Side-chain changes in a nanobody against acylphosphatase

The target is acylphosphatase from the willistoni subgroup: MGIPDIRQLITLEFEVFGHVQGLNFTKDTRERCTKLGITGWVKNSKQGTIVGKMQGPKEEVEKMVTWISSEGPPGCQIDRCDLRCQSNLNRLDYKDFAIRF

The starting nanobody, numbered sequentially along its chain, is: QVQLQESGGGLVQAGGSLRLSCAASGSISNFIILGWYRQAPGKLRELVAAIFSSGSLKYADSVKGRFTISRDNAKNTVYLQMNSLKAEDTAVYYCNAILRGRGRIDHYWGQGTQVTVSS

Computed backbone of the complex, before any changes:
């Protein structure tokens, strides 16, 4: 039996600035994170930004960082993406990826 | 802070070539994506070509085989070689850089350079 390939888990919080609300950003984020095995949450903020938290293998979280900061859903215009509270994890704090309100 | 300045646009006959340059005023070594976009009157801005930090390249279908994106790290410059130009390539061309700094990722845009292709 071979040794399992255990990838480093990370956690981070994000905030996406620009014309980013009303464009299915939260729905697309949940779908993509779910497919990549990333857990956490995302929501539309009162300040007009997209905010959330991602936890998962570093490589998969970085794929999401690229998408949320550069592309986003059709029709959005991203000006900036803040990344906060990044650290290594030993275990995930969430069982799925959810949209919050 | 980075500023981007496009150059090399102008008037060219169909079938001709142009080379666009985008000089950056600060380091772009921390880029996630470097790219060229274009916008014709009355149309939405569209991606033309991009270089990802992985080294991967992406082109719009309408320019594949005719346009080539490249960069020169020593000169801190991004290029777009445009060959076999067509009337539908007429647009303002914009340089774009998406840079990752400490704790944030920012988009930078140039002011644009006009390319006009005459028949």
């Amino acid at each position: 039996m071979g040794i399992p390939d255990i990838r480093q888990l990370i956690t981070l919080e994000f905030e996406v600035f620009g014309h980013v609300q009303g464009l299915n950003f939260t729905k697309d984020t949940r779908e993509r994170c779910t497919k990549l095995g990333i857990t956490g949450w995302v929501k539309n903020s009162k300040q007009g930004t997209i905010v959330g938290k991602m936890q998962g293998p570093k490589e998969e979280v970085e794929k999401m960082v690229t998408w949320i900061s550069s592309e986003g859903p059709p029709g959005c215009q991203i000006d900036r993406c803040d990344l906060r509270c990044q650290s290594n994890l030993n275990r995930l704090d969430y069982k799925d990826f959810a949209i919050r309100f | 802070q980075v500023q981007l300045q496009e150059s090399g646009g102008g008037l060219v006959q169909a079938g001709g070539s142009l080379r666009l340059s985008c000089a950056a005023s600060g380091s772009i070594s921390n880029f996630i994506i470097l790219g060229w976009y274009r916008q014709a009157p009355g149309k939405l801005r569209e991606l033309v070509a991009a270089i990802f930090s992985s080294g991967s390249l992406k082109y719009a279908d309408s320019v594949k085989g005719r346009f080539t994106i490249s960069r020169d790290n020593a000169k801190n410059t991004v290029y777009l070689q445009m060959n076999s130009l067509k009337a539908e390539d007429t647009a303002v061309y914009y340089c774009n850089a998406i840079l990752r700094g400490r704790g944030r990722i920012d988009h930078y845009w140039g002011q644009g350079t006009q390319v006009t292709v005459s028949s």

All structures and effects on binding described here come from computational prediction, and none has been measured in a laboratory.

The Arg104→Gly variant of the binder shows greatly reduced predicted binding to the target. In the starting design, this CDR3 arginine lies against the target's Arg80 despite their shared positive charge. With glycine there, the model cannot place the binder reliably. Both neighbours of position 104 form backbone hydrogen bonds with a target strand, so glycine may loosen that pairing as well as remove side-chain contact. The starting design remains the current lead.

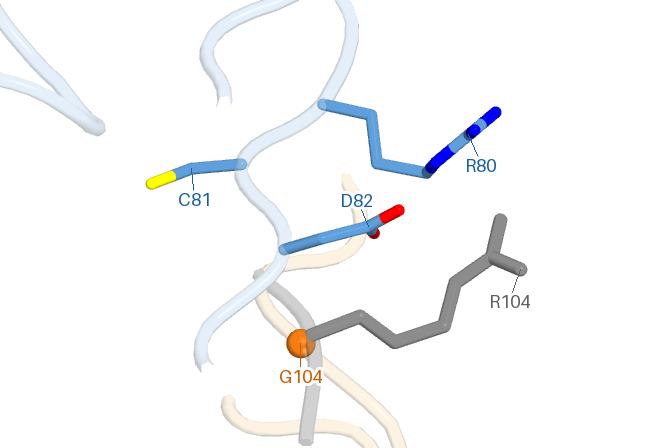
Arg104→Gly is overlaid on the earlier pose near target Arg80, Cys81 and Asp82, with the old side chain gray, the new residue orange and the target blue. Dashes in these pictures mark polar contacts in a single prediction; a bond that most other predictions lack is treated as absent in the text.

My guess from the prediction is that Ile32→Pro + Asp106→Glu weakens binding. In CDR1, Ile32 grazes the target's Thr66 and Ser69, whereas proline makes no lasting contact. In CDR3, Glu106 rests on target Arg80 just as aspartate does. The binder's Tyr37 gains a hydrogen bond to the backbone of target Ser70 and its Leu44 meets target Pro74 and Gly75, but its Arg100 loses a salt bridge to target Glu62. That loss may outweigh the gains, and neither change is kept.

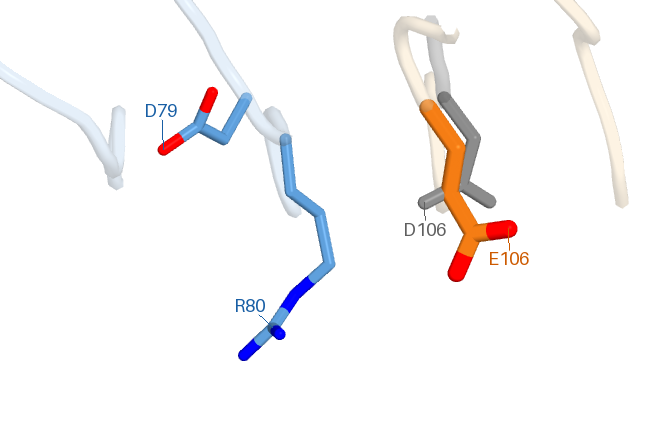
Asp106→Glu is shown beside target Asp79 and Arg80.

The next change is Ile33→Leu + Arg100→Ser, and the binder's predicted hold on the target is much looser. Ile33 in CDR1 only brushes target Ser70, while Arg100 in CDR3 pairs with Glu62 on the target's helix. The variant has no dependable bound arrangement and is dropped. Serine is too short and lacks the charge to replace that salt bridge, which is a plausible cause, although the leucine may contribute.

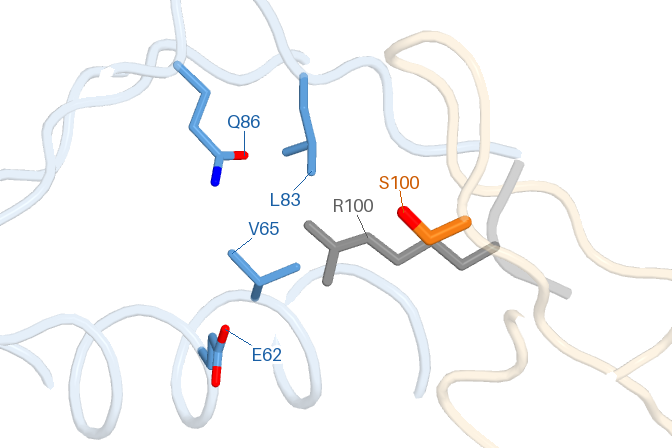
Arg100→Ser is shown with target Glu62, Val65, Leu83 and Gln86.

The Arg100→Phe + Gly103→His + His107→Ser substitutions sharply reduce predicted affinity. All three alter CDR3 residues that engage the target. Besides the Arg100 salt bridge, the current lead has a backbone hydrogen bond from Gly103 to target Leu83. Its His107 hydrogen-bonds to the backbone of target Ser69 and Ile78, lies against Ser70, Ile78 and Asp79, and pairs its own backbone with Asp79. No convincing complex emerges for the variant, so it is discarded, with no way to divide the blame.

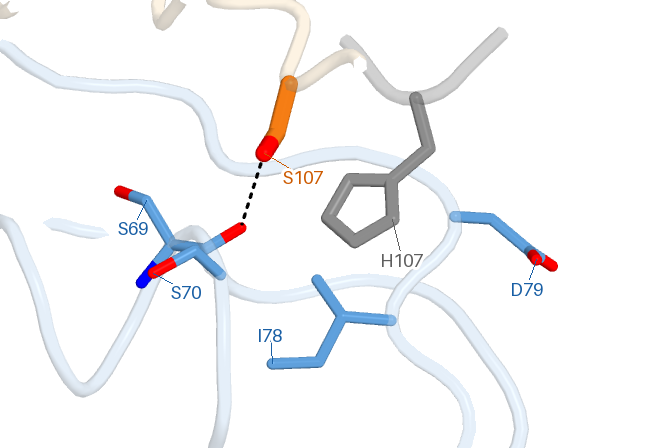
His107→Ser is shown among target Ser69, Ser70, Ile78 and Asp79.

The Asp106→Pro variant shows far weaker binding in the model. The binder's Asp106 leans on target Arg80 and sits between Ile105 and His107, which pair with the target's strand. With proline, the binder's position becomes uncertain. Proline restricts the backbone and lacks an amide hydrogen, so it probably distorts this extended stretch of CDR3. Aspartate stays.

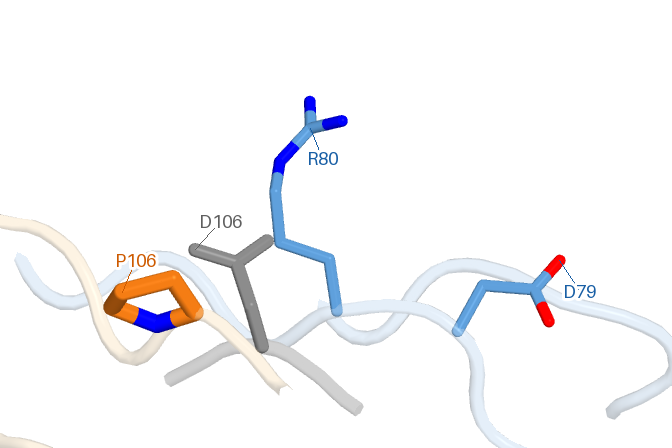
Asp106→Pro is shown next to target Asp79 and Arg80.

I expect from the model that Ile33→Leu + Ile105→His weakens binding severely. The binder's Ile105 sits against target Ser69 and shares a backbone hydrogen bond with Cys81, while Ile33 is marginal to the interface. The variant finds no clear docking position and is set aside. A polar ring may fit poorly where the aliphatic Ile105 sits, but Leu33 appears in this loss as in an earlier one and cannot be cleared.

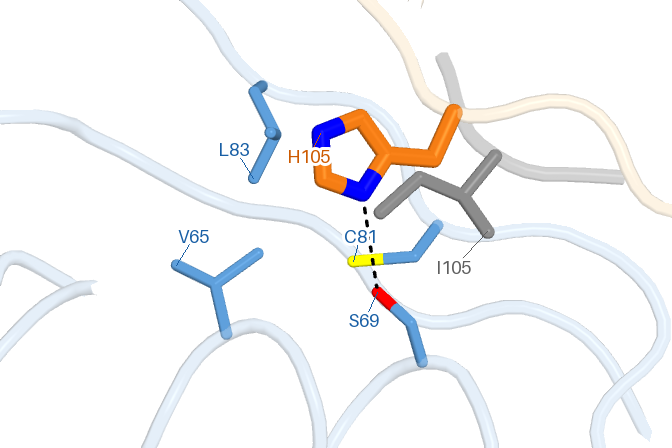
Ile105→His is shown with target Val65, Ser69, Cys81 and Leu83.

The change in this step is Ile33→Gln, and the computed hold on the target is tighter. Glutamine only skims target Ser70, as isoleucine does, so its own contacts do not explain the gain. The differences lie elsewhere: the binder's Ile32 and its CDR2 residue Phe52 now rest on target Thr66, and Lys58, also in CDR2, forms a salt bridge with target Glu71. Replacing isoleucine with a more flexible side chain may let these loops settle against the helix. This variant becomes the current lead.

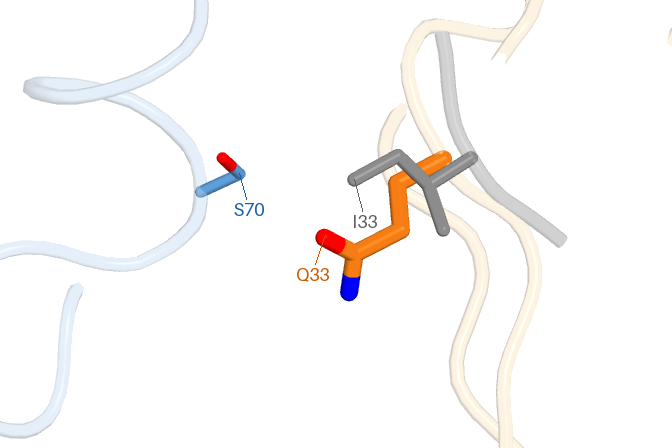
Ile33→Gln is shown beside target Ser70.

The Ile32→Val + Gln33→Met substitutions enhance predicted affinity further. Valine keeps the contact with target Thr66 using a smaller side chain, and methionine makes real contact with target Ser70, which glutamine hardly reaches. A flexible, nonpolar chain plausibly moulds better to this face of the helix, though the step does not separate the two changes. Both are carried forward.

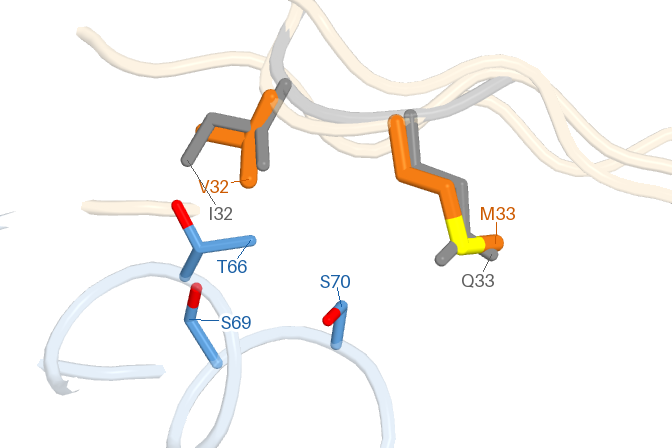
Ile32→Val + Gln33→Met is shown with target Thr66, Ser69 and Ser70.

The Gly103→Tyr + Arg104→Gln + Asp106→Tyr variant shows reduced binding in the prediction. Tyr103 retains the backbone hydrogen bond to target Leu83, and Tyr106 still lies on target Arg80. Gln104 exchanges arginine's contact with Arg80 for a hydrogen bond to target Asp82. Removing a like-charge pairing and adding a hydrogen bond looks favorable, so the contacts do not readily account for the decline. The current lead stands.

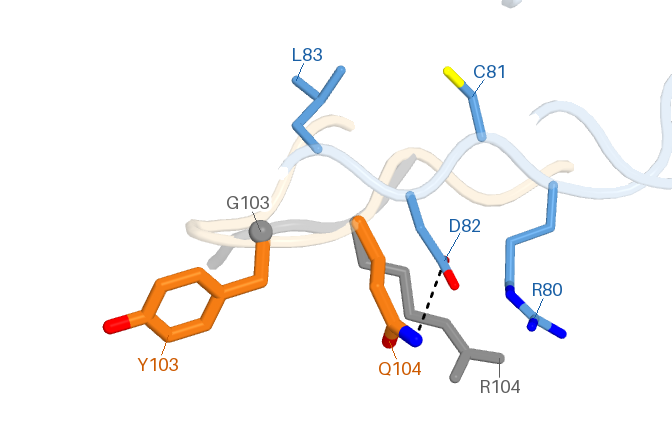
Arg104→Gln and Gly103→Tyr are shown along target Arg80, Cys81, Asp82 and Leu83.

My reading of the prediction is that Ile105→Pro weakens binding drastically. The binder's isoleucine offers a side chain to target Ser69 and a backbone hydrogen bond to Cys81, and the proline variant yields no trustworthy complex. Proline cannot donate a backbone hydrogen bond and suits paired strands poorly, which likely explains the result. It is not kept.

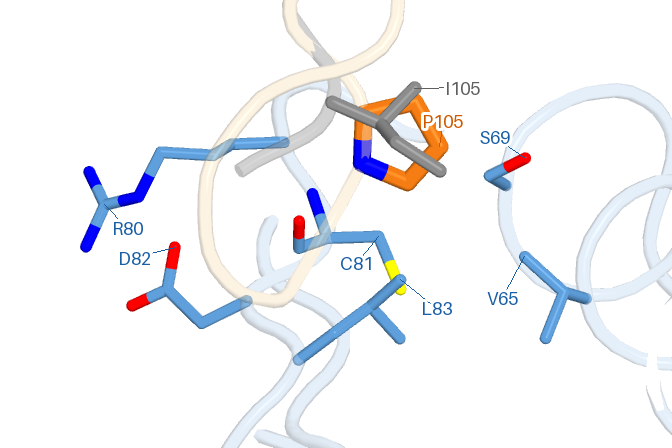
Ile105→Pro is overlaid on the earlier pose with target Val65, Ser69, Arg80, Cys81, Asp82 and Leu83.

With the change Phe52→Met + His107→Phe, the modelled hold on the target is far looser. In the current lead, Phe52 covers target Thr66, and His107 hydrogen-bonds to the backbone of target Ser69 and Ile78. The variant cannot be docked with any certainty and is rejected. Phenylalanine has no ring nitrogens to make those bonds, which suggests that an aromatic ring alone is insufficient at 107, although losing the ring at 52 could also matter.

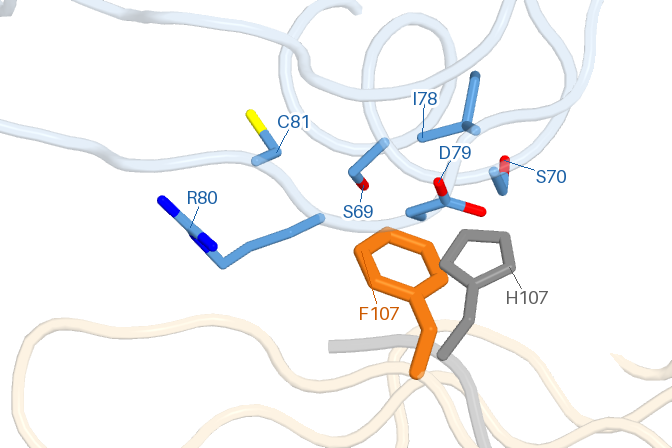
His107→Phe is overlaid on the earlier pose amid target Ser69, Ser70, Ile78, Asp79, Arg80 and Cys81.

The Ile105→Leu substitution greatly reduces computed affinity. Where isoleucine holds CDR3 against target Ser69 and Cys81, leucine leaves the binding mode unresolved. The two are equal in size and similarly hydrophobic, so shape is the likely issue. Isoleucine branches at the beta carbon, which favors an extended backbone, whereas leucine carries its bulk farther out. The current lead is unchanged.

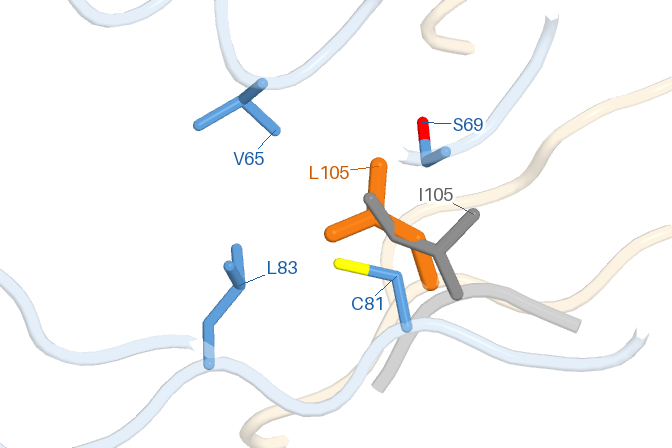
Ile105→Leu is shown near target Val65, Ser69, Cys81 and Leu83.

The Lys58→Leu + Arg104→Gln + Asp106→Asn variant shows much poorer predicted binding. The binder's Lys58 lies along target Glu71 and forms a salt bridge that leucine cannot make, while Arg104 and Asp106 both touch target Arg80. With all three charges removed, the model settles on no reliable complex. The lost salt bridge is a reasonable suspect, but it is not tested alone. None of these changes is retained.

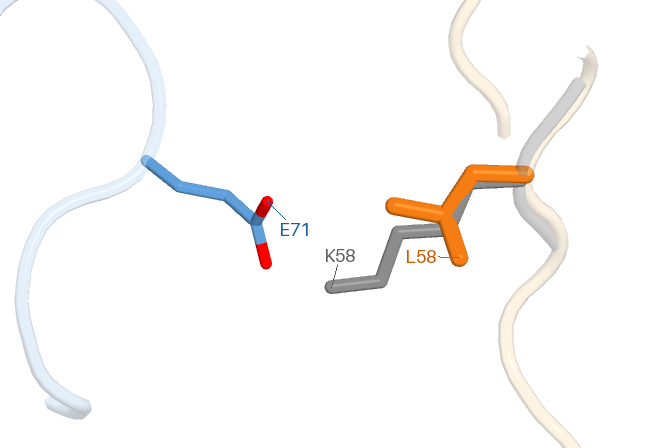
Lys58→Leu is overlaid on the earlier pose beside target Glu71.

My guess, following the model, is that Ser53→Gly + Ile98→Ala + Ile105→Val strengthens binding. Position 53 in CDR2 has no consistent target contact before or after. In CDR3, Ala98 still meets target Ser70, and Val105 keeps both the Ser69 contact and the backbone bond to Cys81, consistent with a preference for beta branching. The binder's Met33 and framework Leu47 now reach target Glu71, and framework Leu44 reaches Gly75, while binder Asp106 eases away from target Arg80. Smaller side chains may let the nanobody sit closer, though no single change can claim the gain. All three enter the current lead.

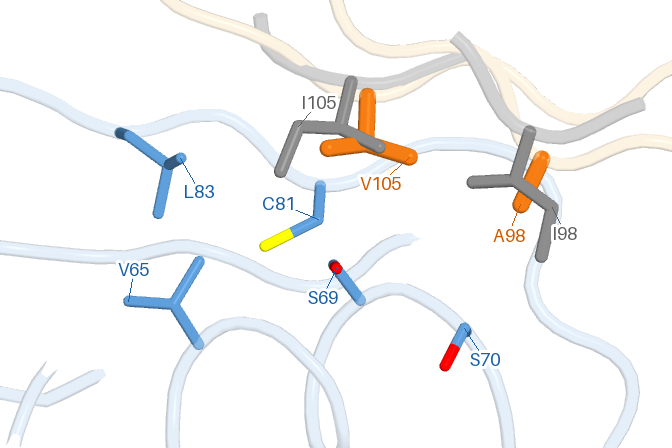
Ile105→Val and Ile98→Ala are shown with target Val65, Ser69, Ser70, Cys81 and Leu83.

The change here is Asp106→Arg, and the predicted hold is neither appreciably tighter nor looser. The binder's Asp106 by now makes only glancing contact with target Asp79 and Arg80. Arginine puts a positive charge near Arg80, while binder Arg104 gains a salt bridge to target Asp82. These effects may cancel, or the side chain at 106 may simply matter little. Aspartate is retained.

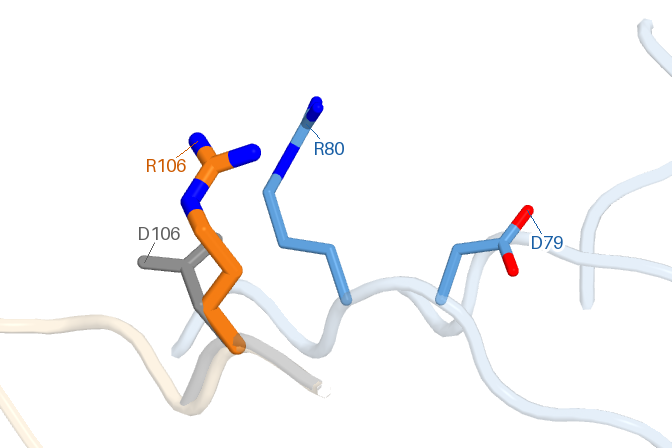
Asp106→Arg is shown beside target Asp79 and Arg80.

The Phe52→Val + Arg100→Pro + Asp106→Glu substitutions reduce expected affinity by a wide margin. Val52 scarcely reaches target Thr66, Pro100 gives up the salt bridge to target Glu62, and binder Lys58 no longer lies along target Glu71. Glu106 does contact target Arg80, and the binder's Tyr37, Arg45 and Arg104 pick up the target's Ser70 backbone, Gln77 and Asp82, respectively. These additions apparently cannot offset the losses along the helix, and the variant is dropped.

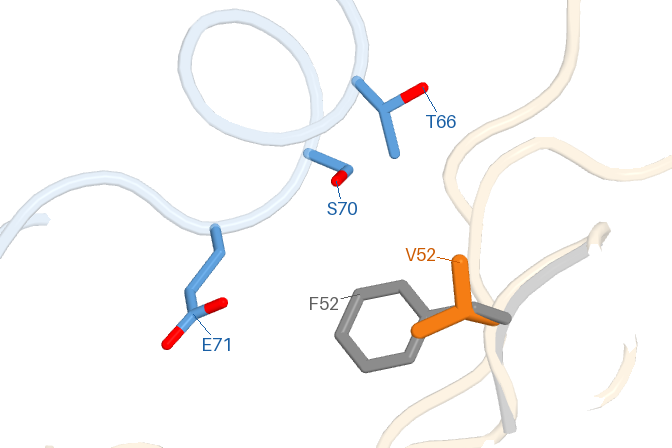
Phe52→Val is shown with target Thr66, Ser70 and Glu71.

The best design carries Ile32→Val + Ile33→Met + Ser53→Gly + Ile98→Ala + Ile105→Val and is predicted to bind far better than the start, with a confidently modelled interface. Its sequence is: QVQLQESGGGLVQAGGSLRLSCAASGSISNFVMLGWYRQAPGKLRELVAAIFGSGSLKYADSVKGRFTISRDNAKNTVYLQMNSLKAEDTAVYYCNAALRGRGRVDHYWGQGTQVTVSS

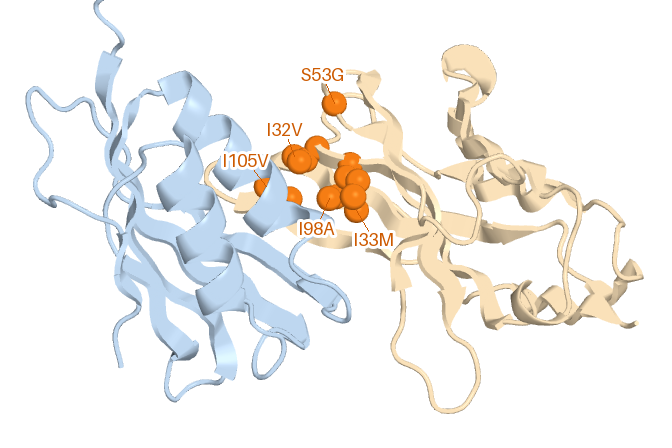
The final complex is shown with the target pale blue, the binder pale orange and the side chains that differ from the start as orange spheres.

The predictions favor a binder whose CDR3 runs along the target's strand, with the backbones of Gly103, Val105 and His107 bonded to target Leu83, Cys81 and Asp79. They favor beta-branched valine or isoleucine at 105 and arginine over glycine at 104. His107, with its hydrogen-bonding ring, and the positive Arg100 and Lys58, opposite target Glu62 and Glu71, appear worth keeping, although each is only ever replaced alongside other changes.

Against the target's helix, the favored binder has Val32 and aromatic Phe52 on Thr66, flexible Met33 across Ser70 and Glu71, and small Ala98 at Ser70. Its framework Leu44, Leu47 and Trp109 extend the interface to target Gly75, Glu71 and Gln77. The predictions argue against proline at binder positions 105 or 106, glycine at 104 and leucine at 105, and against trading the salt bridges on the helix for extra contacts elsewhere.